Side-chain changes in a minibinder designed against a bacterial DUF985 protein

The site on this bacterial DUF985 domain-containing protein posed a problem of mixed chemistry. Built largely from loops and strands, it placed aromatic and aliphatic side chains among charged groups and exposed backbone. A binder had to cover the nonpolar surface while compensating any polar group that it deprived of water. All structures and binding effects described here were predicted by evaluating modelled interfaces, and none was measured.

Target sequence: MLDAEYFIEKLGLEPHIEGGYCKELYQNSRRFDDRPISSTIYYLLKSGQVSKFHRLKSDELWFYHCGSPMLVHEINSAGELSTTRLGLRVEHGYQPQILVSGDTVFGAEVAETDSFCLVSCMVSPGFDYRDFELFSSEALSRIFPQHQTLIRRLNGIWEK

Starting binder sequence: DEEEDERFDKAIKRAEELYEEAKKEYEEFKEKHGDDKEKVNQLLSRQNYFFYIKKFLEYVKNAKPPNALDQLESYEEILDEFEQ

Computed backbone of the complex, before any changes:
Amino acid sequence: MLDAEYFIEKLGLEPHIEGGYCKELYQNSRRFDDRPISSTIYYLLKSGQVSKFHRLKSDELWFYHCGSPMLVHEINSAGELSTTRLGLRVEHGYQPQILVSGDTVFGAEVAETDSFCLVSCMVSPGFDYRDFELFSSEALSRIFPQHQTLIRRLNGIWEK
Amino acid sequence: DEEEDERFDKAIKRAEELYEEAKKEYEEFKEKHGDDKEKVNQLLSRQNYFFYIKKFLEYVKNAKPPNALDQLESYEEILDEFEQ
């Protein structure tokens, strides 16, 4: 049976700071502004895990592979929330590939219970920790108070 | 400088302490209530979050990018939130 643990073990995925598991597959050897012009990862989330709201300077493409659909939440600079369903059921409005533009606050979660989602992500320019922004739930809620419930779910403190 | 490095070292230690606490919570909850898979996954994610925050703080301390202090402040705010 192909489950989350199968892919974590066989693909050698490791924990990621924003949440879930990842492994870098590729960095383009050419450089732009002292960074690879692109890089890619595998990324896996289990049900109950989230990709916390974060922001990059780079564009990030998400490519669905298998499992549950993933919900990708984006908050633009005007504070508008959009949620895209990453998955194969295009007749239901799902998209197998999505773009998160640079400078967008975004996060993700698995749509179904008792499941997981495996994707690939490509960032261009390639990932660099200098551009990676992570937020406390309180700080992000001060910027976007209208989305406090979602921000707390992704970035917040669970009841102990 | 030395003051800056001490501030990073303090944050790294705070992250390590939160990691050890989260690890204990995860292991105990999984032992007692392992059939609650979503809660198990949430606790594992919290454990991994602090583990990775520690590693990222170590990276930023050693690399000293131009925005190192801004990143440190953001991580300190996150740590503050979980220590309350």
């Amino acid at each position: 049976m192909l489950d989350a643990e199968y892919f974590i073990e066989k693909l050698g995925l490791e924990p990621h700071i924003e949440g879930g598991y990842c492994k870098e597959l590729y960095q383009n050897s050419r450089r732009f502004d002292d960074r690879p012009i692109s890089s890619t990862i595998y990324y896996l989330l289990k049900s109950g895990q989230v990709s916390k709201f974060h922001r990059l300077k780079s564009d990030e493409l998400w490519f669905y592979h298998c499992g549950s659909p993933m919900l990708v939440h984006e908050i633009n600079s005007a504070g508008e929330l959009s949620t895209t369903r990453l998955g194969l059921r295009v007749e239901h409005g799902y998209q197998p590939q999505i773009l998160v533009s640079g400078d967008t606050v975004f996060g993700a979660e698995v749509a179904e219970t008792d499941s997981f989602c495996l994707v690939s992500c490509m960032v261009s320019p390639g990932f660099d920790y200098r551009d990676f922004e992570l937020f406390s739930s309180e700080a992000l809620s001060r910027i976007f108070p209208q989305h406090q419930t979602l921000i707390r779910r992704l970035n917040g403190i669970w009841e102990k | 400088d030395e003051e800056e490095d001490e501030r990073f070292d303090k944050a790294i230690k705070r992250a390590e302490e939160l990691y050890e606490e989260a690890k204990k919570e995860y292991e105990e909850f999984k032992e007692k209530h392992g059939d609650d898979k979503e809660k198990v996954n949430q606790l594992l994610s919290r454990q991994n979050y602090f583990f990775y925050i520690k590693k990222f703080l170590e990276y930023v301390k050693n690399a000293k990018p131009p925005n190192a202090l801004d990143q440190l402040e953001s991580y300190e705010e996150i740590l503050d939130e979980f220590e309350q």

The 84-residue binder met the target mainly through its second and third helices and the loop between them. A script chose the mutations, all of them in the binder. Each variant was built on and compared with the incumbent, the best design up to that point.

The first variant was Leu44→Met/Ile78→Leu. Leu44, in the second helix, had grazed target Tyr21 and Gln49, while Ile78, in the third, had rested on target Leu134, Phe135 and Ser136. The change was predicted to hurt binding severely, and the starting design was retained. No reliable placement of the binder emerged, so new contacts could not be assigned. Altering the branching at position 78 may have spoiled a close fit, but neither mutation was tested alone.

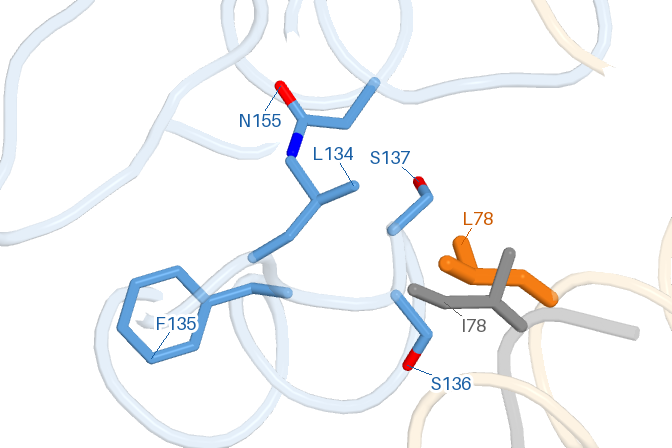
Ile78→Leu near target Leu134, Phe135 and Ser136, with the old side chain in gray, the new one in orange and target residues in blue. In every panel, a dashed line is a polar contact in that particular model; the discussion ignores those that don't recur across predictions.

In Val60→Ile/Phe82→Tyr, the second-helix valine had made no persistent target contact, and the third-helix phenylalanine had lain against target Ile157. The pair rendered the binder more potent in the prediction, and this variant became the incumbent. Tyr82 kept Ile157, reached target Trp158 and hydrogen-bonded to its backbone, while Ile60 still lacked a lasting contact. Elsewhere, binder Glu25 formed a salt bridge with target Lys160. Adding a hydroxyl while preserving the ring plausibly helped, although a contribution from Ile60 could not be excluded.

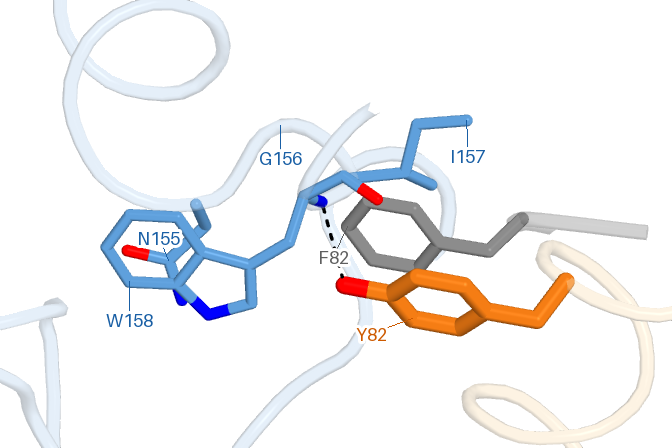
Phe82→Tyr beside target Asn155, Gly156, Ile157 and Trp158.

Tyr59→Lys replaced a second-helix ring that had hydrogen-bonded to target Asp128 and leaned on target Tyr129 and Arg130. With this mutation the complex was expected to be more stable, and it was carried forward. Lys59 retained only the packing on Tyr129, while binder Ser45 regained a hydrogen bond to target Gln49. The reduced contact at position 59 did not explain the gain, though a positive charge near Asp128 may have been favorable.

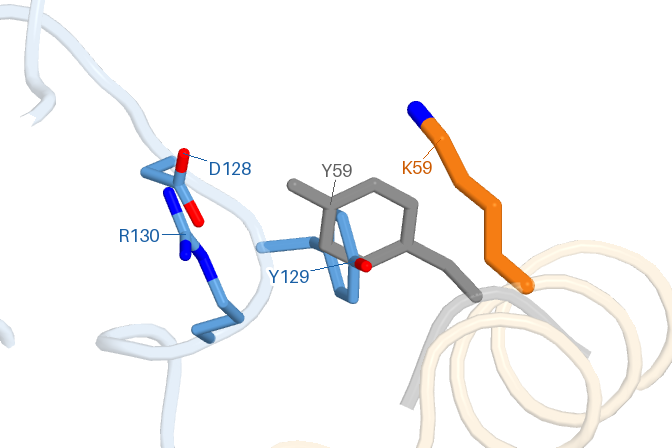
Tyr59→Lys with target Asp128, Tyr129 and Arg130.

Glu38→Arg/Arg46→Lys/Tyr52→Ala altered the second helix. Glu38 had touched target Ser47 and sat near the like-charged target Asp114, and Arg46 had brushed target Ile157, Trp158 and Lys160. Tyr52 had covered target Pro15 and Ile17 and hydrogen-bonded to the Pro15 backbone. Predicted affinity was maintained, and the incumbent stayed. Arg38 lay on target Gly48, Lys46 had no regular partner, and Ala52 kept only Ile17, which binder Tyr75 now also contacted. Relief of charge repulsion may have offset lost packing, or each effect may have been small.

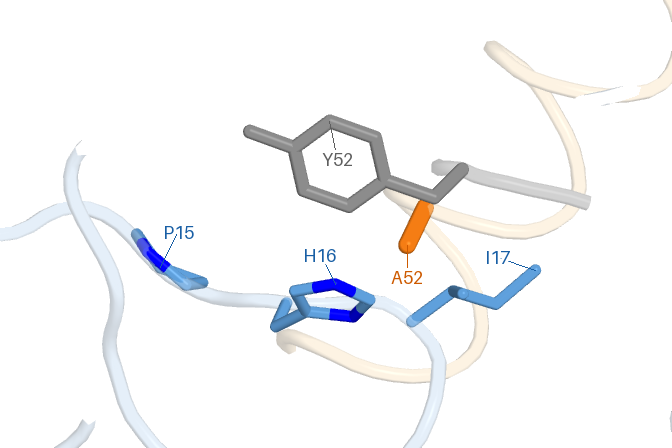
Tyr52→Ala next to target Pro15, His16 and Ile17.

Leu44→Glu put an acid in place of a leucine that had only skimmed target Tyr21. The change was predicted to help binding and was adopted. Glu44 formed a hydrogen bond with Tyr21 and a salt bridge with target Lys46. A hydroxyl and an ammonium group are natural partners for a carboxylate, so the gain probably came from satisfying polar groups that leucine could not.

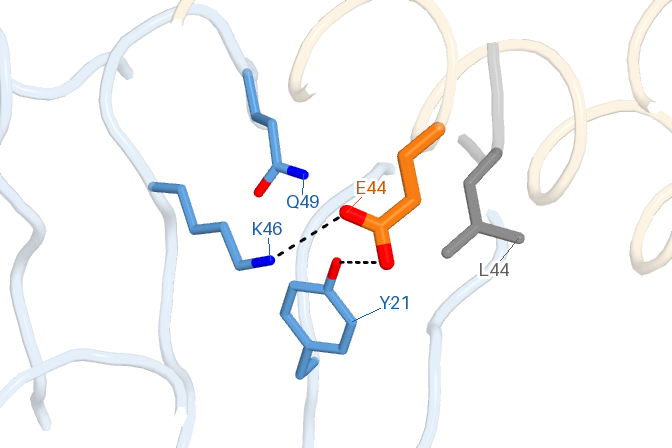
Leu44→Glu among target Tyr21, Lys46 and Gln49.

Gln42→Met/Glu44→Lys/Glu77→Arg followed. In the second helix, Gln42 had rested on target Gly48 and Glu44 had engaged target Tyr21 and Lys46; in the third, Glu77 had lain at the fringe of target Ser136 and Ala139. The set rendered the modelled binder less potent and was discarded. Met42 settled on target Trp158, Lys44 lost both polar interactions, and Arg77 approached the like-charged target Arg142. Either charge reversal could have been responsible, and the effect of the methionine could not be separated.

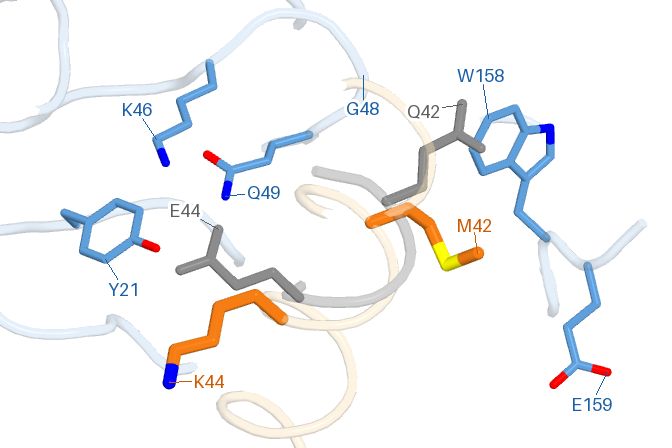
Gln42→Met/Glu44→Lys with target Tyr21, Lys46, Gly48, Gln49 and Trp158.

Glu81→Asp shortened a third-helix acid that had lain along target Ser136 and Ser137 and hydrogen-bonded to the backbone of Ser137 and of target Glu138, close to the latter's negative charge. The complex was expected to be about as stable as before, so Glu81 remained. Asp81 kept only the bond to Ser137. Withdrawing from a like charge may have compensated for the contacts given up.

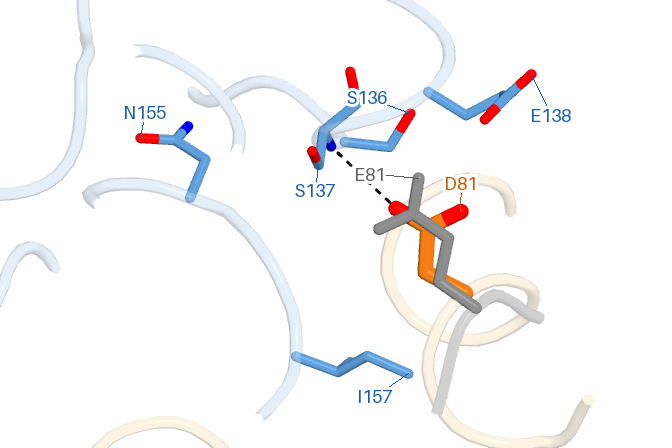
Glu81→Asp near target Ser136, Ser137 and Glu138.

Lys39→Gln removed a second-helix charge that had made glancing contact with target Glu159 and Lys160. Computed affinity was essentially unchanged, and the mutation was not kept. Gln39 found no consistent partner, suggesting that this peripheral position contributed little with either residue.

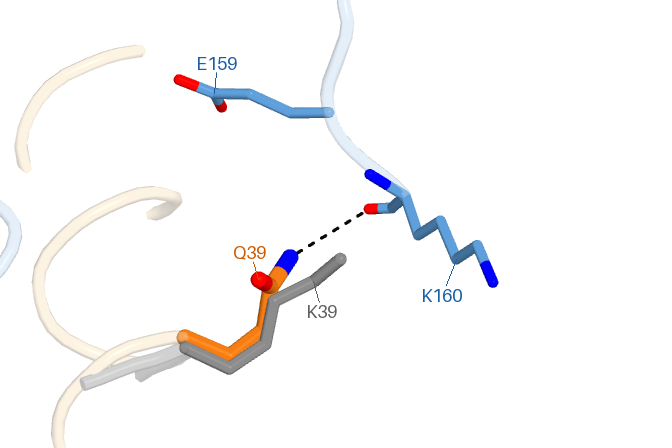
Lys39→Gln beside target Glu159 and Lys160.

Glu38→Ser/Tyr52→Ala/Tyr82→Leu trimmed several side chains at once. Glu38 had contacted target Ser47, Gly48 and Thr113, Tyr52 had covered target Pro15 and Ile17, and Tyr82 had lain on target Ile157. The change was predicted to be neutral for binding, and the incumbent stood. Ser38 disengaged, Ala52 held only Ile17, and Leu82 made slight contact with target Lys52 and Ile157. New hydrogen bonds, from binder Asn48 to target Tyr21 and from binder Ser74 to the backbone of target Leu134, may have balanced the losses.

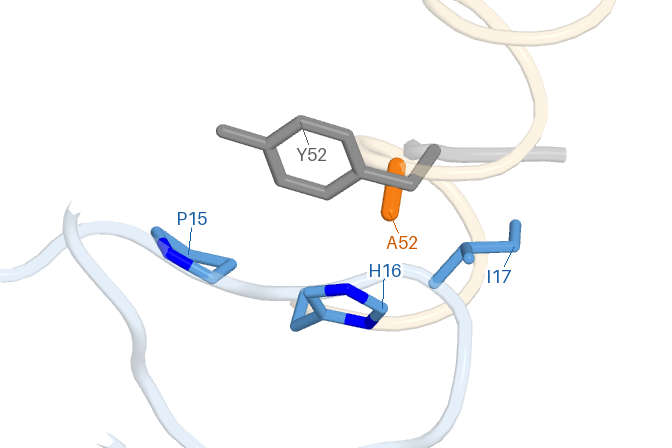
Tyr52→Ala with target Pro15, His16 and Ile17.

Lys37→Met replaced a second-helix lysine that had only just reached target Asp114. In the prediction it rendered the binder neither more nor less potent, and it was set aside. Met37 made no sustained contact. The original opposite charges were probably too loosely paired to matter.

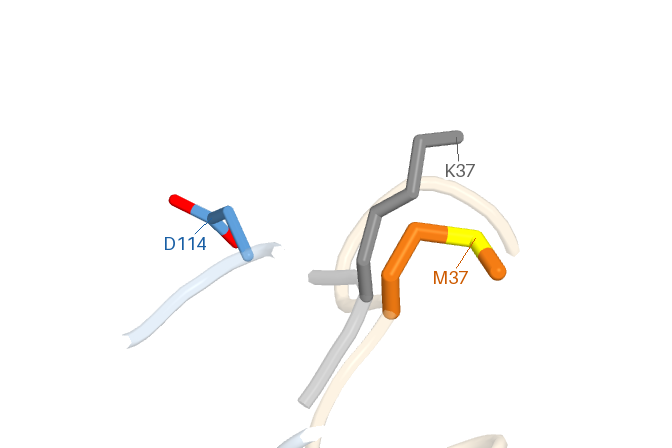
Lys37→Met near target Asp114.

Arg46→Lys was then examined alone, at a point when the arginine lay against target Trp158. With lysine there, the complex was expected to be as stable as before, and the incumbent was unchanged. Lys46 also packed on Trp158, while binder Tyr49 gained contact with that residue and binder Tyr82 lost target Ile157. Either long, positive side chain apparently served beside the indole ring.

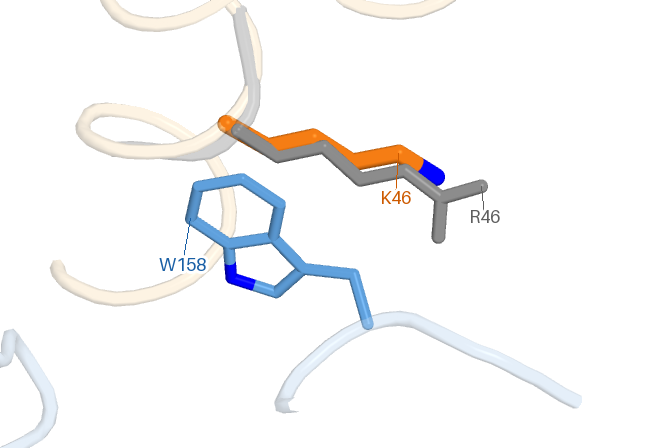
Arg46→Lys beside target Trp158.

Phe56→Trp enlarged a second-helix ring that had been seated on target Ile17 and Phe132. Predicted affinity improved, and the variant became the incumbent. Trp56 preserved those contacts and extended to target Phe127 and Tyr129. The broader indole probably buried more of this aromatic patch than the phenyl ring could.

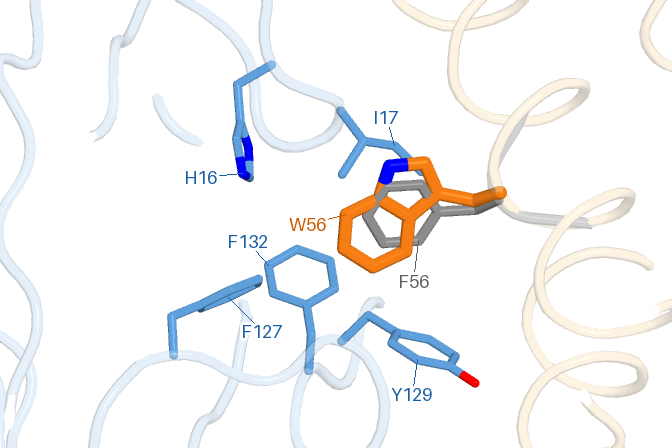
Phe56→Trp among target Ile17, Phe127, Tyr129 and Phe132.

Glu44→Arg reversed the charge of the residue paired with target Tyr21 and Lys46. The change was predicted to hurt binding greatly and was rejected. Arg44 scarcely reached Tyr21, the salt bridge disappeared, and binder Asn41 and Ser45 lost contacts with target Gln49. Together with the earlier lysine variant, this suggested that a positive charge facing target Lys46 both forfeited an attraction and unsettled neighboring contacts.

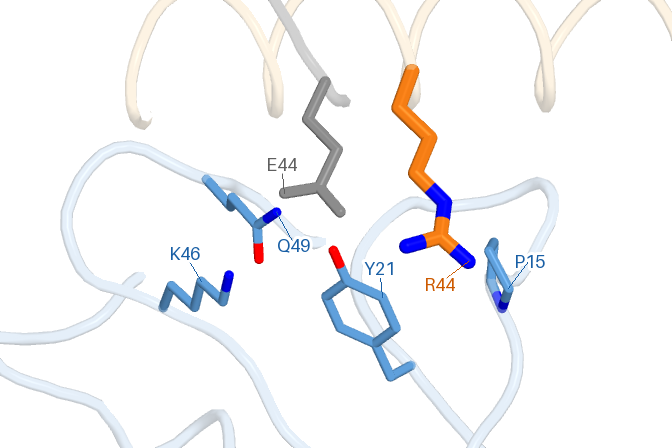
Glu44→Arg with target Tyr21, Lys46 and Gln49.

Ile53→Met exchanged a branched second-helix side chain, which had sat against target Ile17, for a flexible one. It left the modelled potency about where it had been and was not retained. Met53 packed on the same residue, and binder Tyr49 regained contact with it. Either nonpolar shape seemed adequate here.

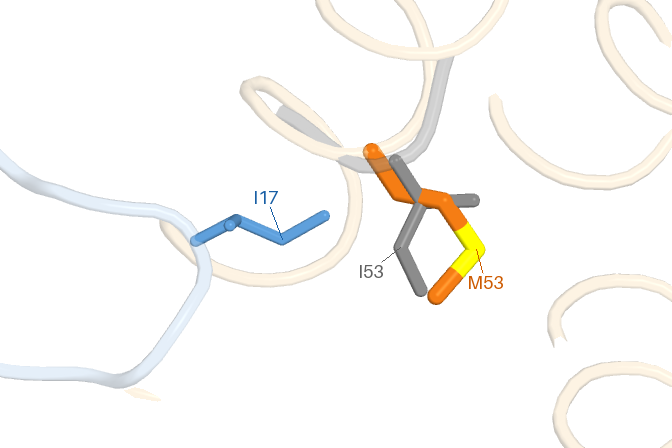
Ile53→Met next to target Ile17.

Tyr82→Leu, now on its own, removed the ring resting on target Ile157. The resulting complex was expected to be less stable, so tyrosine stayed. Leu82 still packed on Ile157, and the contacts therefore offered no clear explanation. A flat ring may have covered this surface better, in which case the earlier neutral variant containing Leu82 had masked the cost through its other mutations or its different background.

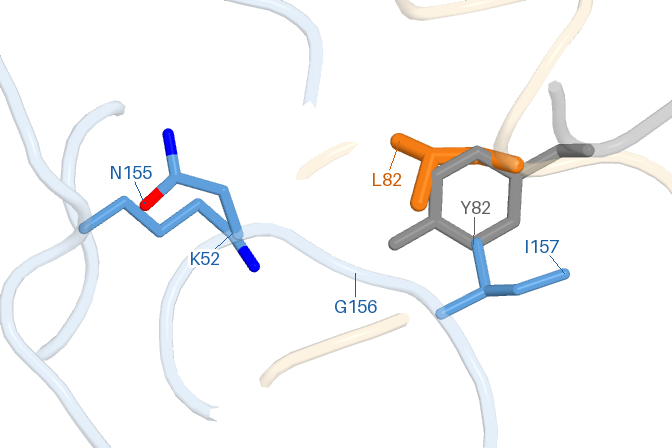
Tyr82→Leu near target Lys52, Asn155, Gly156 and Ile157.

Leu43→Ala/Ser45→Gln/Arg46→Lys changed the middle of the second helix, where Leu43 and Arg46 had contacted target Trp158 and Ser45 had touched target Gln49. Computed affinity rose, and the whole set entered the incumbent. Ala43 still met Trp158, whereas Lys46 only grazed it. Gln45 packed on target Gly19 and Gln49 and hydrogen-bonded to the backbone of target Val50, and binder Gln42 gained a bond to the backbone of target Gly48. The longer reach of glutamine was a plausible cause, since Arg46→Lys alone had been neutral, but it was never separated from Leu43→Ala.

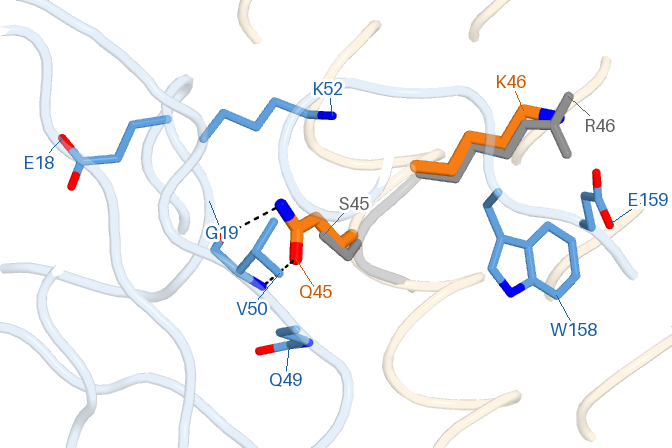
Ser45→Gln/Arg46→Lys with target Gly19, Gln49, Val50 and Trp158.

Ile53→Met was revisited in this background, where the isoleucine still lay on target Ile17. The change was again predicted to be neutral for binding, and Ile53 remained. Met53 reproduced the contact, supporting the inference that the two side chains were interchangeable here.

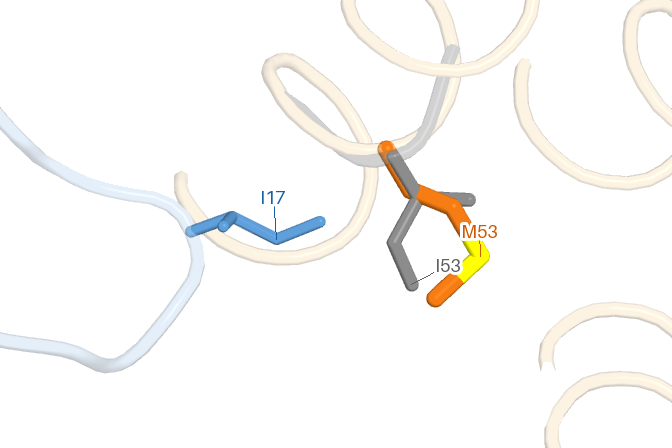
Ile53→Met beside target Ile17.

The best design overall carried Leu43→Ala/Leu44→Glu/Ser45→Gln/Arg46→Lys/Phe56→Trp/Tyr59→Lys/Val60→Ile/Phe82→Tyr. It was predicted to bind far better than the starting design, and its interface was modelled with confidence.

Final binder sequence: DEEEDERFDKAIKRAEELYEEAKKEYEEFKEKHGDDKEKVNQAEQKQNYFFYIKKWLEKIKNAKPPNALDQLESYEEILDEYEQ

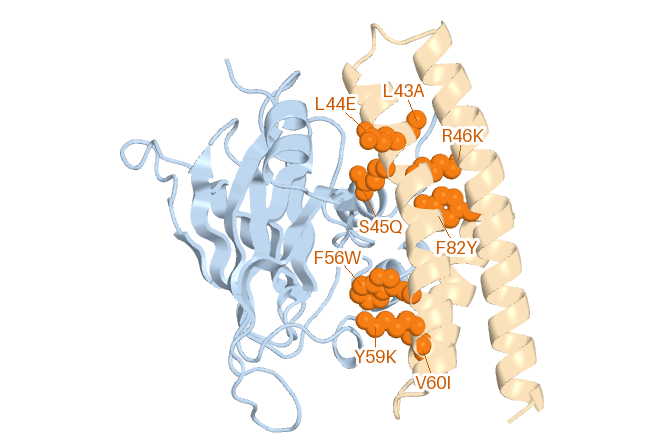
The whole final complex, with the target in pale blue, the binder in pale orange and side chains that differ from the start as orange spheres.

Taken together, the predictions favored a nonpolar center with well-matched polar groups around it. Single mutations supported an acid at binder position 44, facing target Tyr21 and Lys46, and a large aromatic at 56, spanning target Ile17, Phe127, Tyr129 and Phe132. They also favored lysine over tyrosine at 59, beside target Tyr129, and tyrosine over leucine at 82, against target Ile157, although the Tyr82 backbone hydrogen bond was absent from the final model. Support for glutamine at 45, reaching the backbone of target Val50, came only from a combined variant.

Binder Tyr49, Tyr52, Ile53 and Tyr75 also surrounded target Ile17, with methionine tolerated at 53, and an acid of either length sufficed at 81 for the backbone of target Ser137. The mutations tried at binder positions 37, 39 and 46 made little difference alone. The predictions argued most strongly against a positive charge at 44. They also counselled caution over replacing Ile78, which lay along target Leu134 to Ser136, and over placing arginine at 77 near target Arg142, though neither change was isolated.